The target is a DUF4873 domain-containing protein from Rhodococcus.

Target sequence: MSDFSADTGEDHGEPDGYSGRALVTVGAHPTLALDVQLVGHFEPISGRYLWQGRVRKLAESMPDGVRVGPGAELEIETPEGSGIATVSSIDLWGSHMIEGRSGRPFAAMEDTEGLL

Starting nanobody, numbered sequentially along its chain: QGQLVESGGGLVQPGGSLRLSCADAGDIDGIVLMAWYRQAPGKERELVARINPRGEIRYADFVKGRFTISRDNAKSTLYLQMNSLKPEDTAMYYCARHDFTPETASYWGQGTRVTVSA

Structure prediction before any mutation:
């Protein structure tokens, strides 16, 4: 029997991130569906999994006069998981750069467990 | 057409309890985020509580353990049990549904009024 695992497409995937639609909540404001690009990696020196990314169009999706600046806390929900991040900066195109403060909101490589 | 229909609001004295229900005519089989929001007169609509497809729950800070969100997927119904109600909880309460689809699909009910006064 040949290896017919079309469903194992994640063997090609880079499961160290998520790019796509996410539900983003800022404080008590209504939840927004926004595009995000999230990446993560295990940092050997700290021994922790770090993740970060970008949230697109957050500023223009907020009510007029509401600013979301560095230090703001975001709740991020993806189909693969949930997490909390803080805004680190806003880039030149108005995207919010974020740093993870919780476990990652996406699936990670599962086969490296126990090698370290 | 999934129309959200809230019920269970009313007039209650401080310290009292109410249980809000939200009927979702649509299918909620684990692909949506459901939430309760509230809006007091003259204020912005604000999150009260949310529950994601995996059953993970988040409450706004002002809830402080007084409210409990829950979902019955078999009945396609979202609940908000509100205890120890205070006058500042007076608001219209809205049920909302947020999907992960490519188009933004946030659906709101028409709301149910909660009034907390002596």
């Amino acid at each position: 029997m040949s290896d017919f695992s079309a469903d194992t497409g994640e063997d090609h995937g880079e499961p160290d991130g998520y790019s796509g639609r996410a539900l983003v909540t800022v404080g008590a404001h209504p939840t927004l569906a926004l595009d995000v690009q999230l990446v993560g990696h295990f940092e050997p020196i700290s021994g922790r999994y770090l993740w970060q990314g970008r949230v697109r169009k957050l500023a223009e999706s907020m009510p007029d006069g509401v600013r979301v600046g560095p230090g703001a806390e975001l709740e991020i929900e993806t189909p693969e998981g949930s997490g909390i991040a803080t805004v680190s900066s806003i880039d030149l195109w108005g995207s919010h750069m974020i740093e993870g403060r919780s476990g990652r909101p996406f699936a990670a490589m599962e086969d490296t467990e126990g090698l370290l | 057409q999934g129309q959200l229909v809230e019920s269970g609001g009313g007039l209650v004295q401080p310290g009292g309890s109410l249980r809000l229900s939200c009927a979702d005519a649509g299918d909620i089989d684990g692909i949506v985020l459901m939430a309760w929001y509230r809006q007091a007169p003259g204020k912005e609509r604000e999150l009260v509580a949310r529950i994601n497809p995996r059953g993970e729950i988040r409450y706004a800070d002002f809830v402080k353990g007084r409210f409990t969100i829950s979902r019955d997927n078999a009945k396609s119904t979202l609940y908000l049990q509100m205890n120890s109600l205070k006058p500042e909880d007076t608001a219209m309460y809205y049920c909302a549904r947020h999907d992960f689809t490519p188009e933004t699909a946030s659906y709101w009910g028409q709301g149910t009024r909660v009034t907390v006064s002596a």

Every structure and binding outcome here is computed rather than measured.

## Variant 1

The binder receives lysine in place of Leu33, which rests against target Leu23 and Glu77, and glutamate in place of Arg54, which forms a salt bridge with that Glu77. This variant is predicted to engage the target less tightly than the starting design, our incumbent. No reliable pose emerges, but Glu54 may repel the glutamate that arginine attracts.

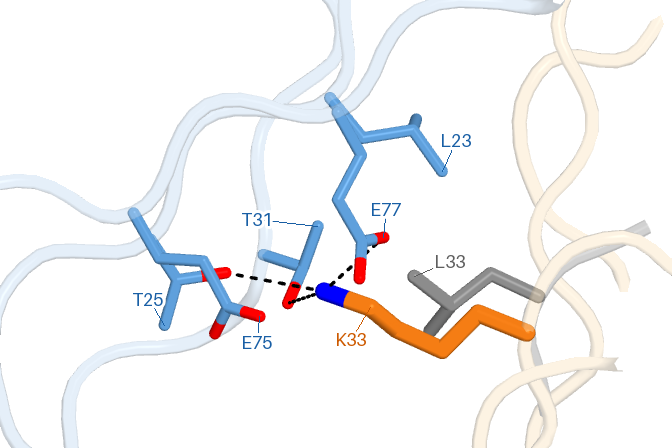
Lysine (orange) in place of Leu33 (gray), with target Leu23 and Glu77 (blue). Here and below, any dashes link polar atoms that lie close in one sampled model; the text counts only contacts that most of the models share.

## Variant 2

Leucine goes in place of Arg54, glutamine in place of Phe100 and tyrosine in place of Pro102. Phe100 lies against target Leu23 and Glu77 through Pro79, while Pro102 grazes target Arg21. In the prediction, these mutations render the binder far less potent than the incumbent. Its placement is uncertain, though losing both a salt bridge and an aromatic contact is plausibly costly.

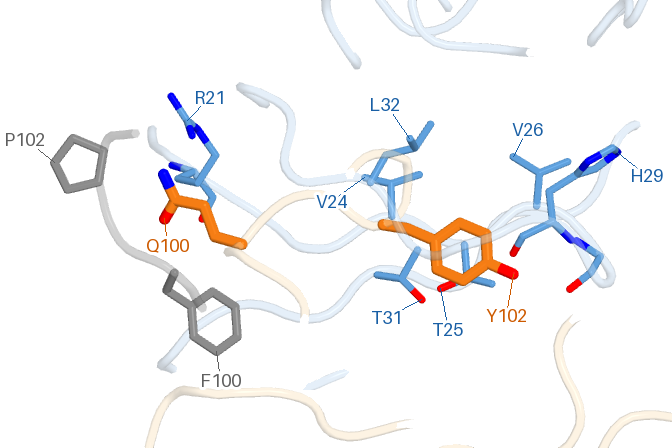
Glutamine and tyrosine in place of Phe100 and Pro102, overlaid on the earlier pose, with target Arg21 and Thr31.

## Variant 3

Next come leucine in place of Arg54, serine in place of Glu56 and glutamine in place of Thr104. Glu56 hydrogen-bonds to target Ser82 near target Glu77, and Thr104 brushes target Arg21. Predicted affinity comes out far behind the incumbent's. The pose is unresolved, but easing repulsion between glutamates may not repay the lost salt bridge.

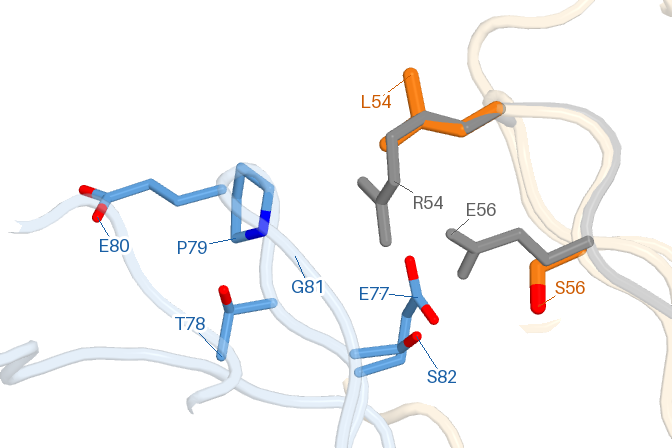
Leucine and serine in place of Arg54 and Glu56, overlaid on the earlier pose, with target Glu77 through Ser82.

## Variant 4

This variant has asparagine in place of Leu33, lysine in place of Arg54 and tyrosine in place of Thr101, which skims target Arg21. Binding is expected to decrease sharply relative to the incumbent. No contacts can be assigned; keeping a positive charge at 54 seems insufficient in this company.

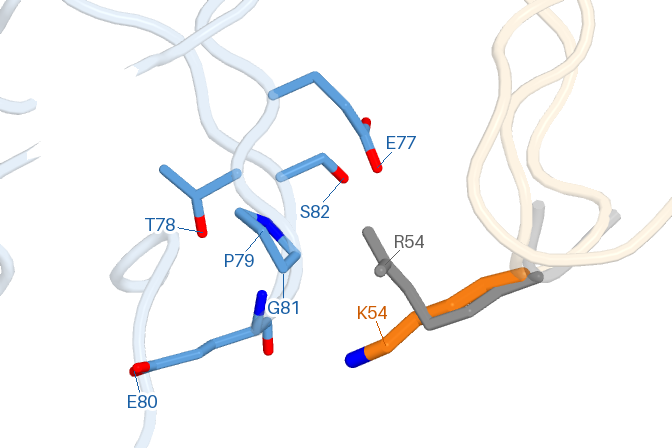
Lysine in place of Arg54, overlaid on the earlier pose, with target Glu77 through Ser82.

## Variant 5

Asparagine stands in place of Arg50, the salt-bridge partner of target Glu75, and glutamate in place of Asp99, which lightly touches target Leu23 and Ala33. The pair is predicted to favor complex formation strongly, and both mutations pass into a new incumbent.

Asn50 hydrogen-bonds to target Glu75, Glu99 stays peripheral, and binder Phe100 gains contact with target Arg21. The loop carrying Phe100 may sit better, but neither mutation can be credited alone.

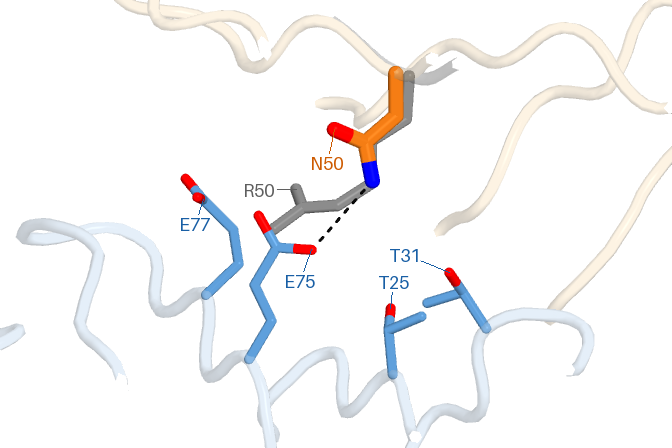
Asparagine in place of Arg50, with target Thr25, Glu75 and Glu77.

## Variant 6

Arginine returns in place of Asn50, which bonds to target Glu75, alongside tyrosine in place of Arg54, which contacts target Glu77 and Gly81. As modelled, this leaves a much weaker binder than the incumbent. Without a dependable pose, the lost salt bridge at 54 is only a suspect.

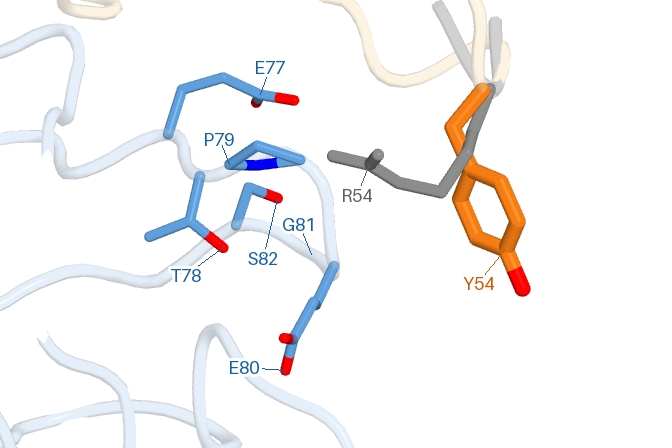
Tyrosine in place of Arg54, overlaid on the earlier pose, with target Glu77 through Ser82.

## Variant 7

The mutations are threonine in place of Asn52 and leucine in place of both His98 and Thr101. Asn52 hydrogen-bonds to target Glu77, His98 leans on target Leu23 and Thr31, and Thr101 has no lasting contact. The variant is predicted to engage far less tightly than the incumbent. Its pose is unsettled; threonine may be too short to reach the glutamate.

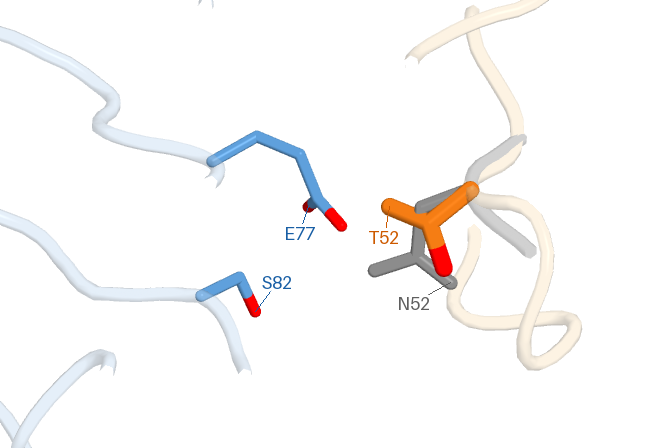
Threonine in place of Asn52, overlaid on the earlier pose, with target Glu77 and Ser82.

## Variant 8

Threonine in place of Asn52 and tyrosine in place of Arg54 alter two partners of target Glu77. Together they are expected to make the binder far less potent than the incumbent. No trustworthy pose results, but the target's carboxylate may be left short of partners.

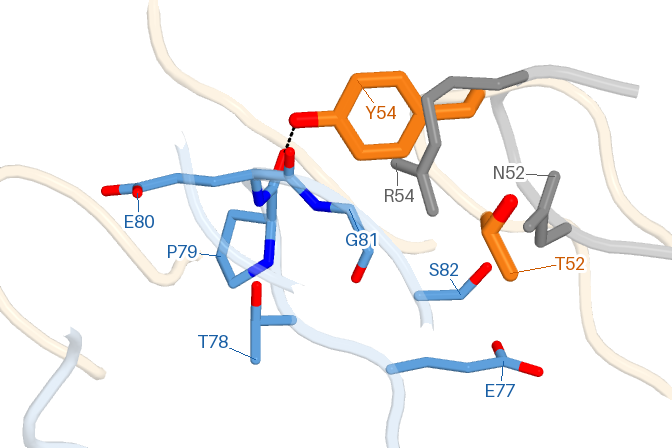
Threonine and tyrosine in place of Asn52 and Arg54, with target Glu77 through Ser82.

## Variant 9

Here we have glutamate in place of Leu33 and tyrosine in place of both Asn50 and Phe100. Leu33 and Phe100 share target Leu23, while Asn50 bonds to target Glu75. Computed affinity falls far behind the incumbent's. The geometry is uncertain, although a carboxylate probably suits neither the nonpolar leucine nor the acids nearby.

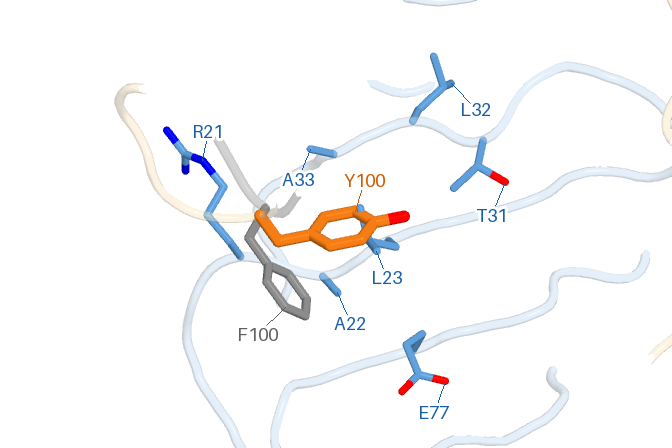
Tyrosine in place of Phe100, overlaid on the earlier pose, with target Arg21, Leu23 and Glu77.

## Variant 10

Serine appears in place of Gly30, tyrosine in place of Arg54 and glycine in place of Glu103. Of the old residues, only Arg54 steadily touches the target. Binding is expected to drop steeply from the incumbent's level, and there is no reliable structure to explain why.

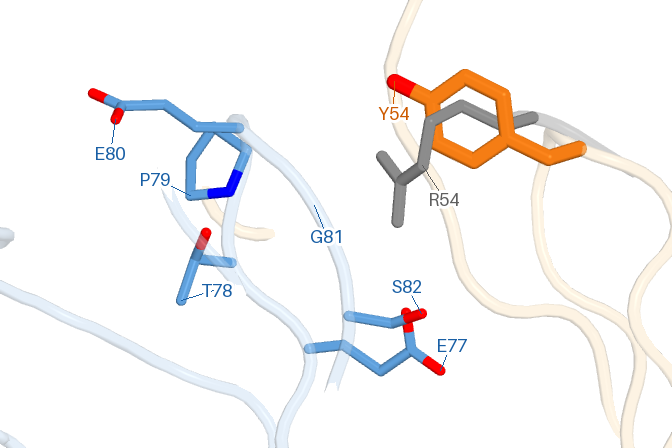
Tyrosine in place of Arg54, with target Glu77 through Ser82.

## Variant 11

Tyrosine in place of Arg54 now comes with serine in place of Val32, which has no regular target contact. Relative to the incumbent, the pair is predicted to disfavor complex formation. Tyr54 hydrogen-bonds to the backbone of target Thr78, Pro79 and Gly81. These bonds may not offset the lost salt bridge here, or Ser32 may unsettle its own loop.

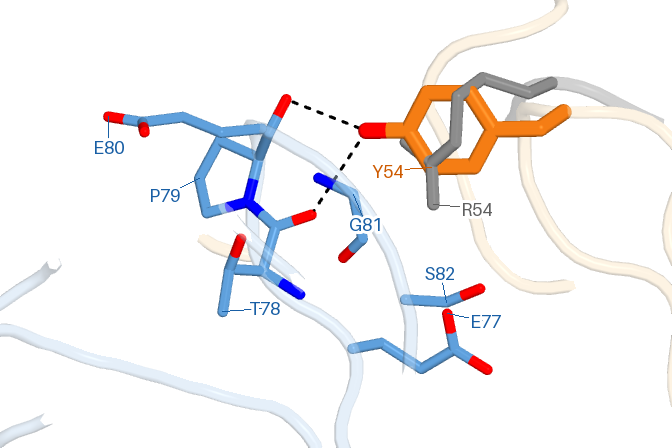
Tyrosine in place of Arg54, with target Thr78, Pro79 and Gly81.

## Variant 12

Threonine goes in place of Arg54, the partner of target Glu77, and tyrosine in place of Phe100, which spans target Arg21 through Leu23 and Glu77 through Pro79. This leaves a weaker predicted binder than the incumbent. Tyr100 keeps that packing and adds a hydrogen bond to the backbone of target Thr78. Thr54 loses steady contact, making it the likelier cause.

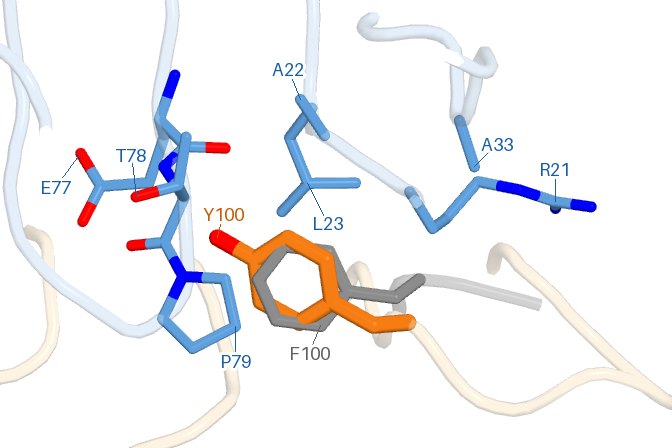
Tyrosine in place of Phe100, with target Leu23, Thr78 and Pro79.

## Variant 13

This variant combines arginine in place of Asn50, tyrosine in place of Arg54 and glycine in place of Glu103. Asn50 and Arg54 hold target Glu75 and Glu77 respectively, while Glu103 has no steady partner. It is predicted to engage the target far more tightly than the incumbent, and replaces it, carrying all three mutations forward.

Arg50 forms salt bridges with both glutamates and hydrogen-bonds to target Thr25. Tyr54 bonds to the target backbone from Thr78 through Gly81 and lies against Gly81 and Ser82, while binder Pro53 meets target Glu77. Arg50 seems to take over the charge pairing as tyrosine grips the loop.

Variant 6 differs only by retaining Glu103, so glycine matters in this background, although it makes no lasting contact. It may relax its loop or ease repulsion from the acidic target. Variant 10 suggests that it is no guarantee in other combinations.

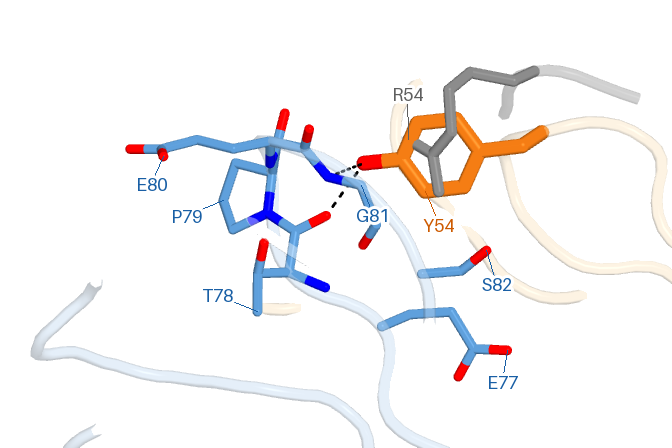
Tyrosine in place of Arg54, with target Glu77 through Ser82.

## Variant 14

Serine comes in place of His98, tyrosine in place of Glu99 and tryptophan in place of Thr101. His98 sits against target Leu23 and Thr31; the others only graze the target. The mutations are computed to render the binder far less potent than the incumbent. With no settled pose, lost histidine packing and added bulk are both possible reasons.

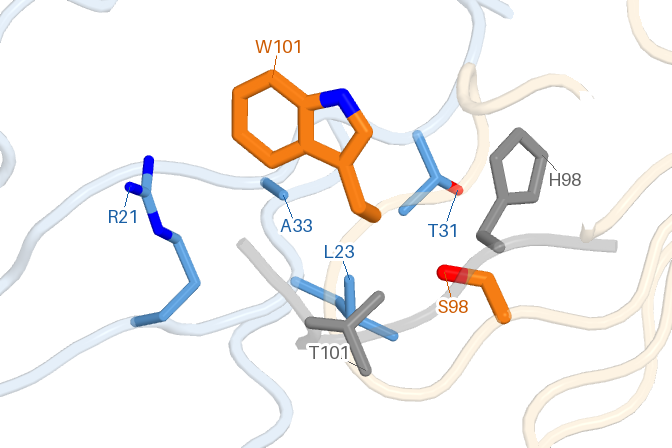
Serine and tryptophan in place of His98 and Thr101, with target Arg21, Leu23 and Thr31.

## Variant 15

Methionine stands in place of Ile31, which brushes target Pro79, and threonine in place of Tyr54, which bonds along the same target loop. Predicted affinity comes out far behind the incumbent's. Met31 settles against that proline and binder Tyr37 gains a hydrogen bond to target Thr31, but Thr54 disengages and Arg50 loses its bond to target Thr25. Threonine again looks too short for position 54.

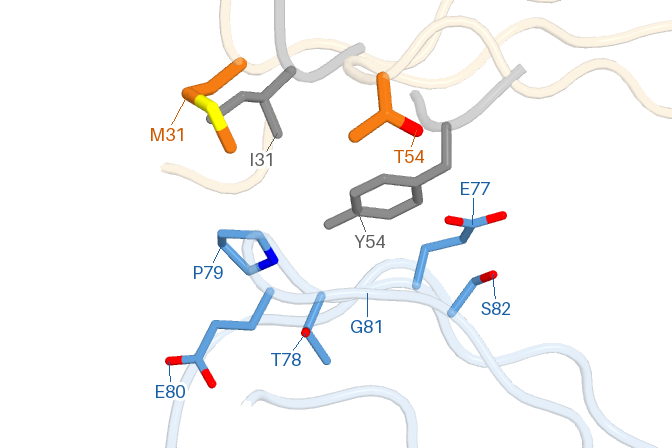
Methionine and threonine in place of Ile31 and Tyr54, with target Glu77 through Ser82.

## Variant 16

Aspartate goes in place of Leu33, asparagine in place of Arg50 and glutamine in place of Tyr54. The old residues contact the target's Leu23, glutamate pair and loop backbone, respectively. Binding is expected to decrease greatly relative to the incumbent. The pose is undetermined, but adding an acid while removing a base plausibly repels this acidic surface.

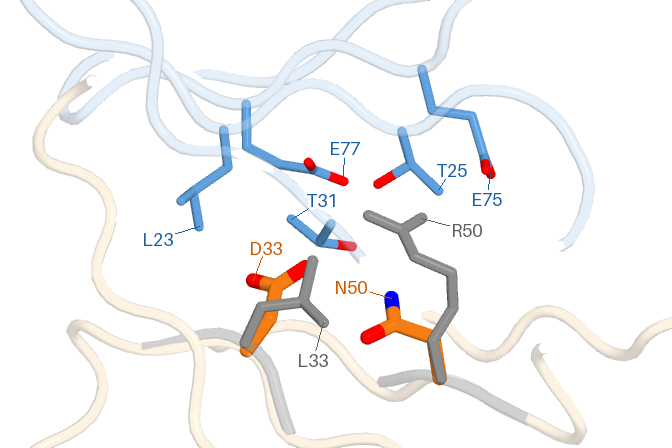
Aspartate and asparagine in place of Leu33 and Arg50, overlaid on the earlier pose, with target Leu23, Glu75 and Glu77.

## Variant 17

The mutations are serine in place of Gly30, arginine in place of Tyr54 and valine in place of Phe100. Gly30 lacks steady contacts, whereas both aromatics touch target Thr78 and Pro79. Compared with the incumbent, the set is predicted to disfavor complex formation strongly.

Arg54 regains its salt bridge to target Glu77, but binder Arg50 and Pro53 lose their hold on that residue. Val100 reaches only target Arg21 and Leu23. Swapping one salt bridge for another probably cannot repay the lost aromatic contacts.

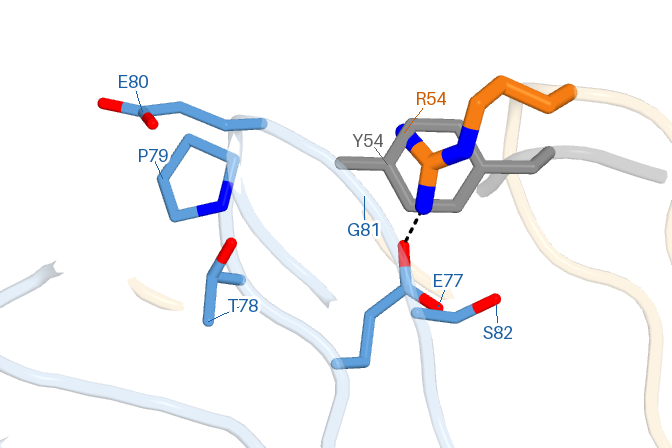
Arginine in place of Tyr54, with target Glu77 through Ser82.

## What the target wants

The best design is variant 13, predicted to bind far better than the start. It carries tyrosine in place of Arg54, glutamate in place of Asp99 and glycine in place of Glu103.

Final sequence: QGQLVESGGGLVQPGGSLRLSCADAGDIDGIVLMAWYRQAPGKERELVARINPYGEIRYADFVKGRFTISRDNAKSTLYLQMNSLKPEDTAMYYCARHEFTPGTASYWGQGTRVTVSA

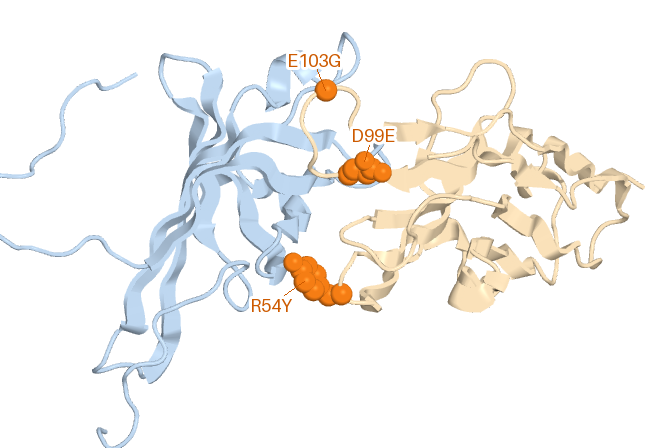
The final complex, with the target pale blue, the binder pale orange and side chains that differ from the start as orange spheres.

The predictions favor positive charge and hydrogen-bond donors facing target Glu75 and Glu77, supplied by binder Arg50, Asn52 and Arg58. Position 54 calls for reach: arginine for a salt bridge or, better when Arg50 and Gly103 accompany it, tyrosine for the target's loop backbone.

Around target Leu23, the favored design keeps nonpolar or ring-bearing side chains in binder Leu33, His98 and Phe100. Framework Tyr37, Leu47 and Trp108 hold the target loop from Ala28 to Thr31, though no variant tests them.

The predictions argue against charged or small polar residues at binder position 33, short or acidic ones at 54, and removing the rings at 98 and 100. Each warning rests on mutations made in groups, so a side chain is best judged together with its neighbors.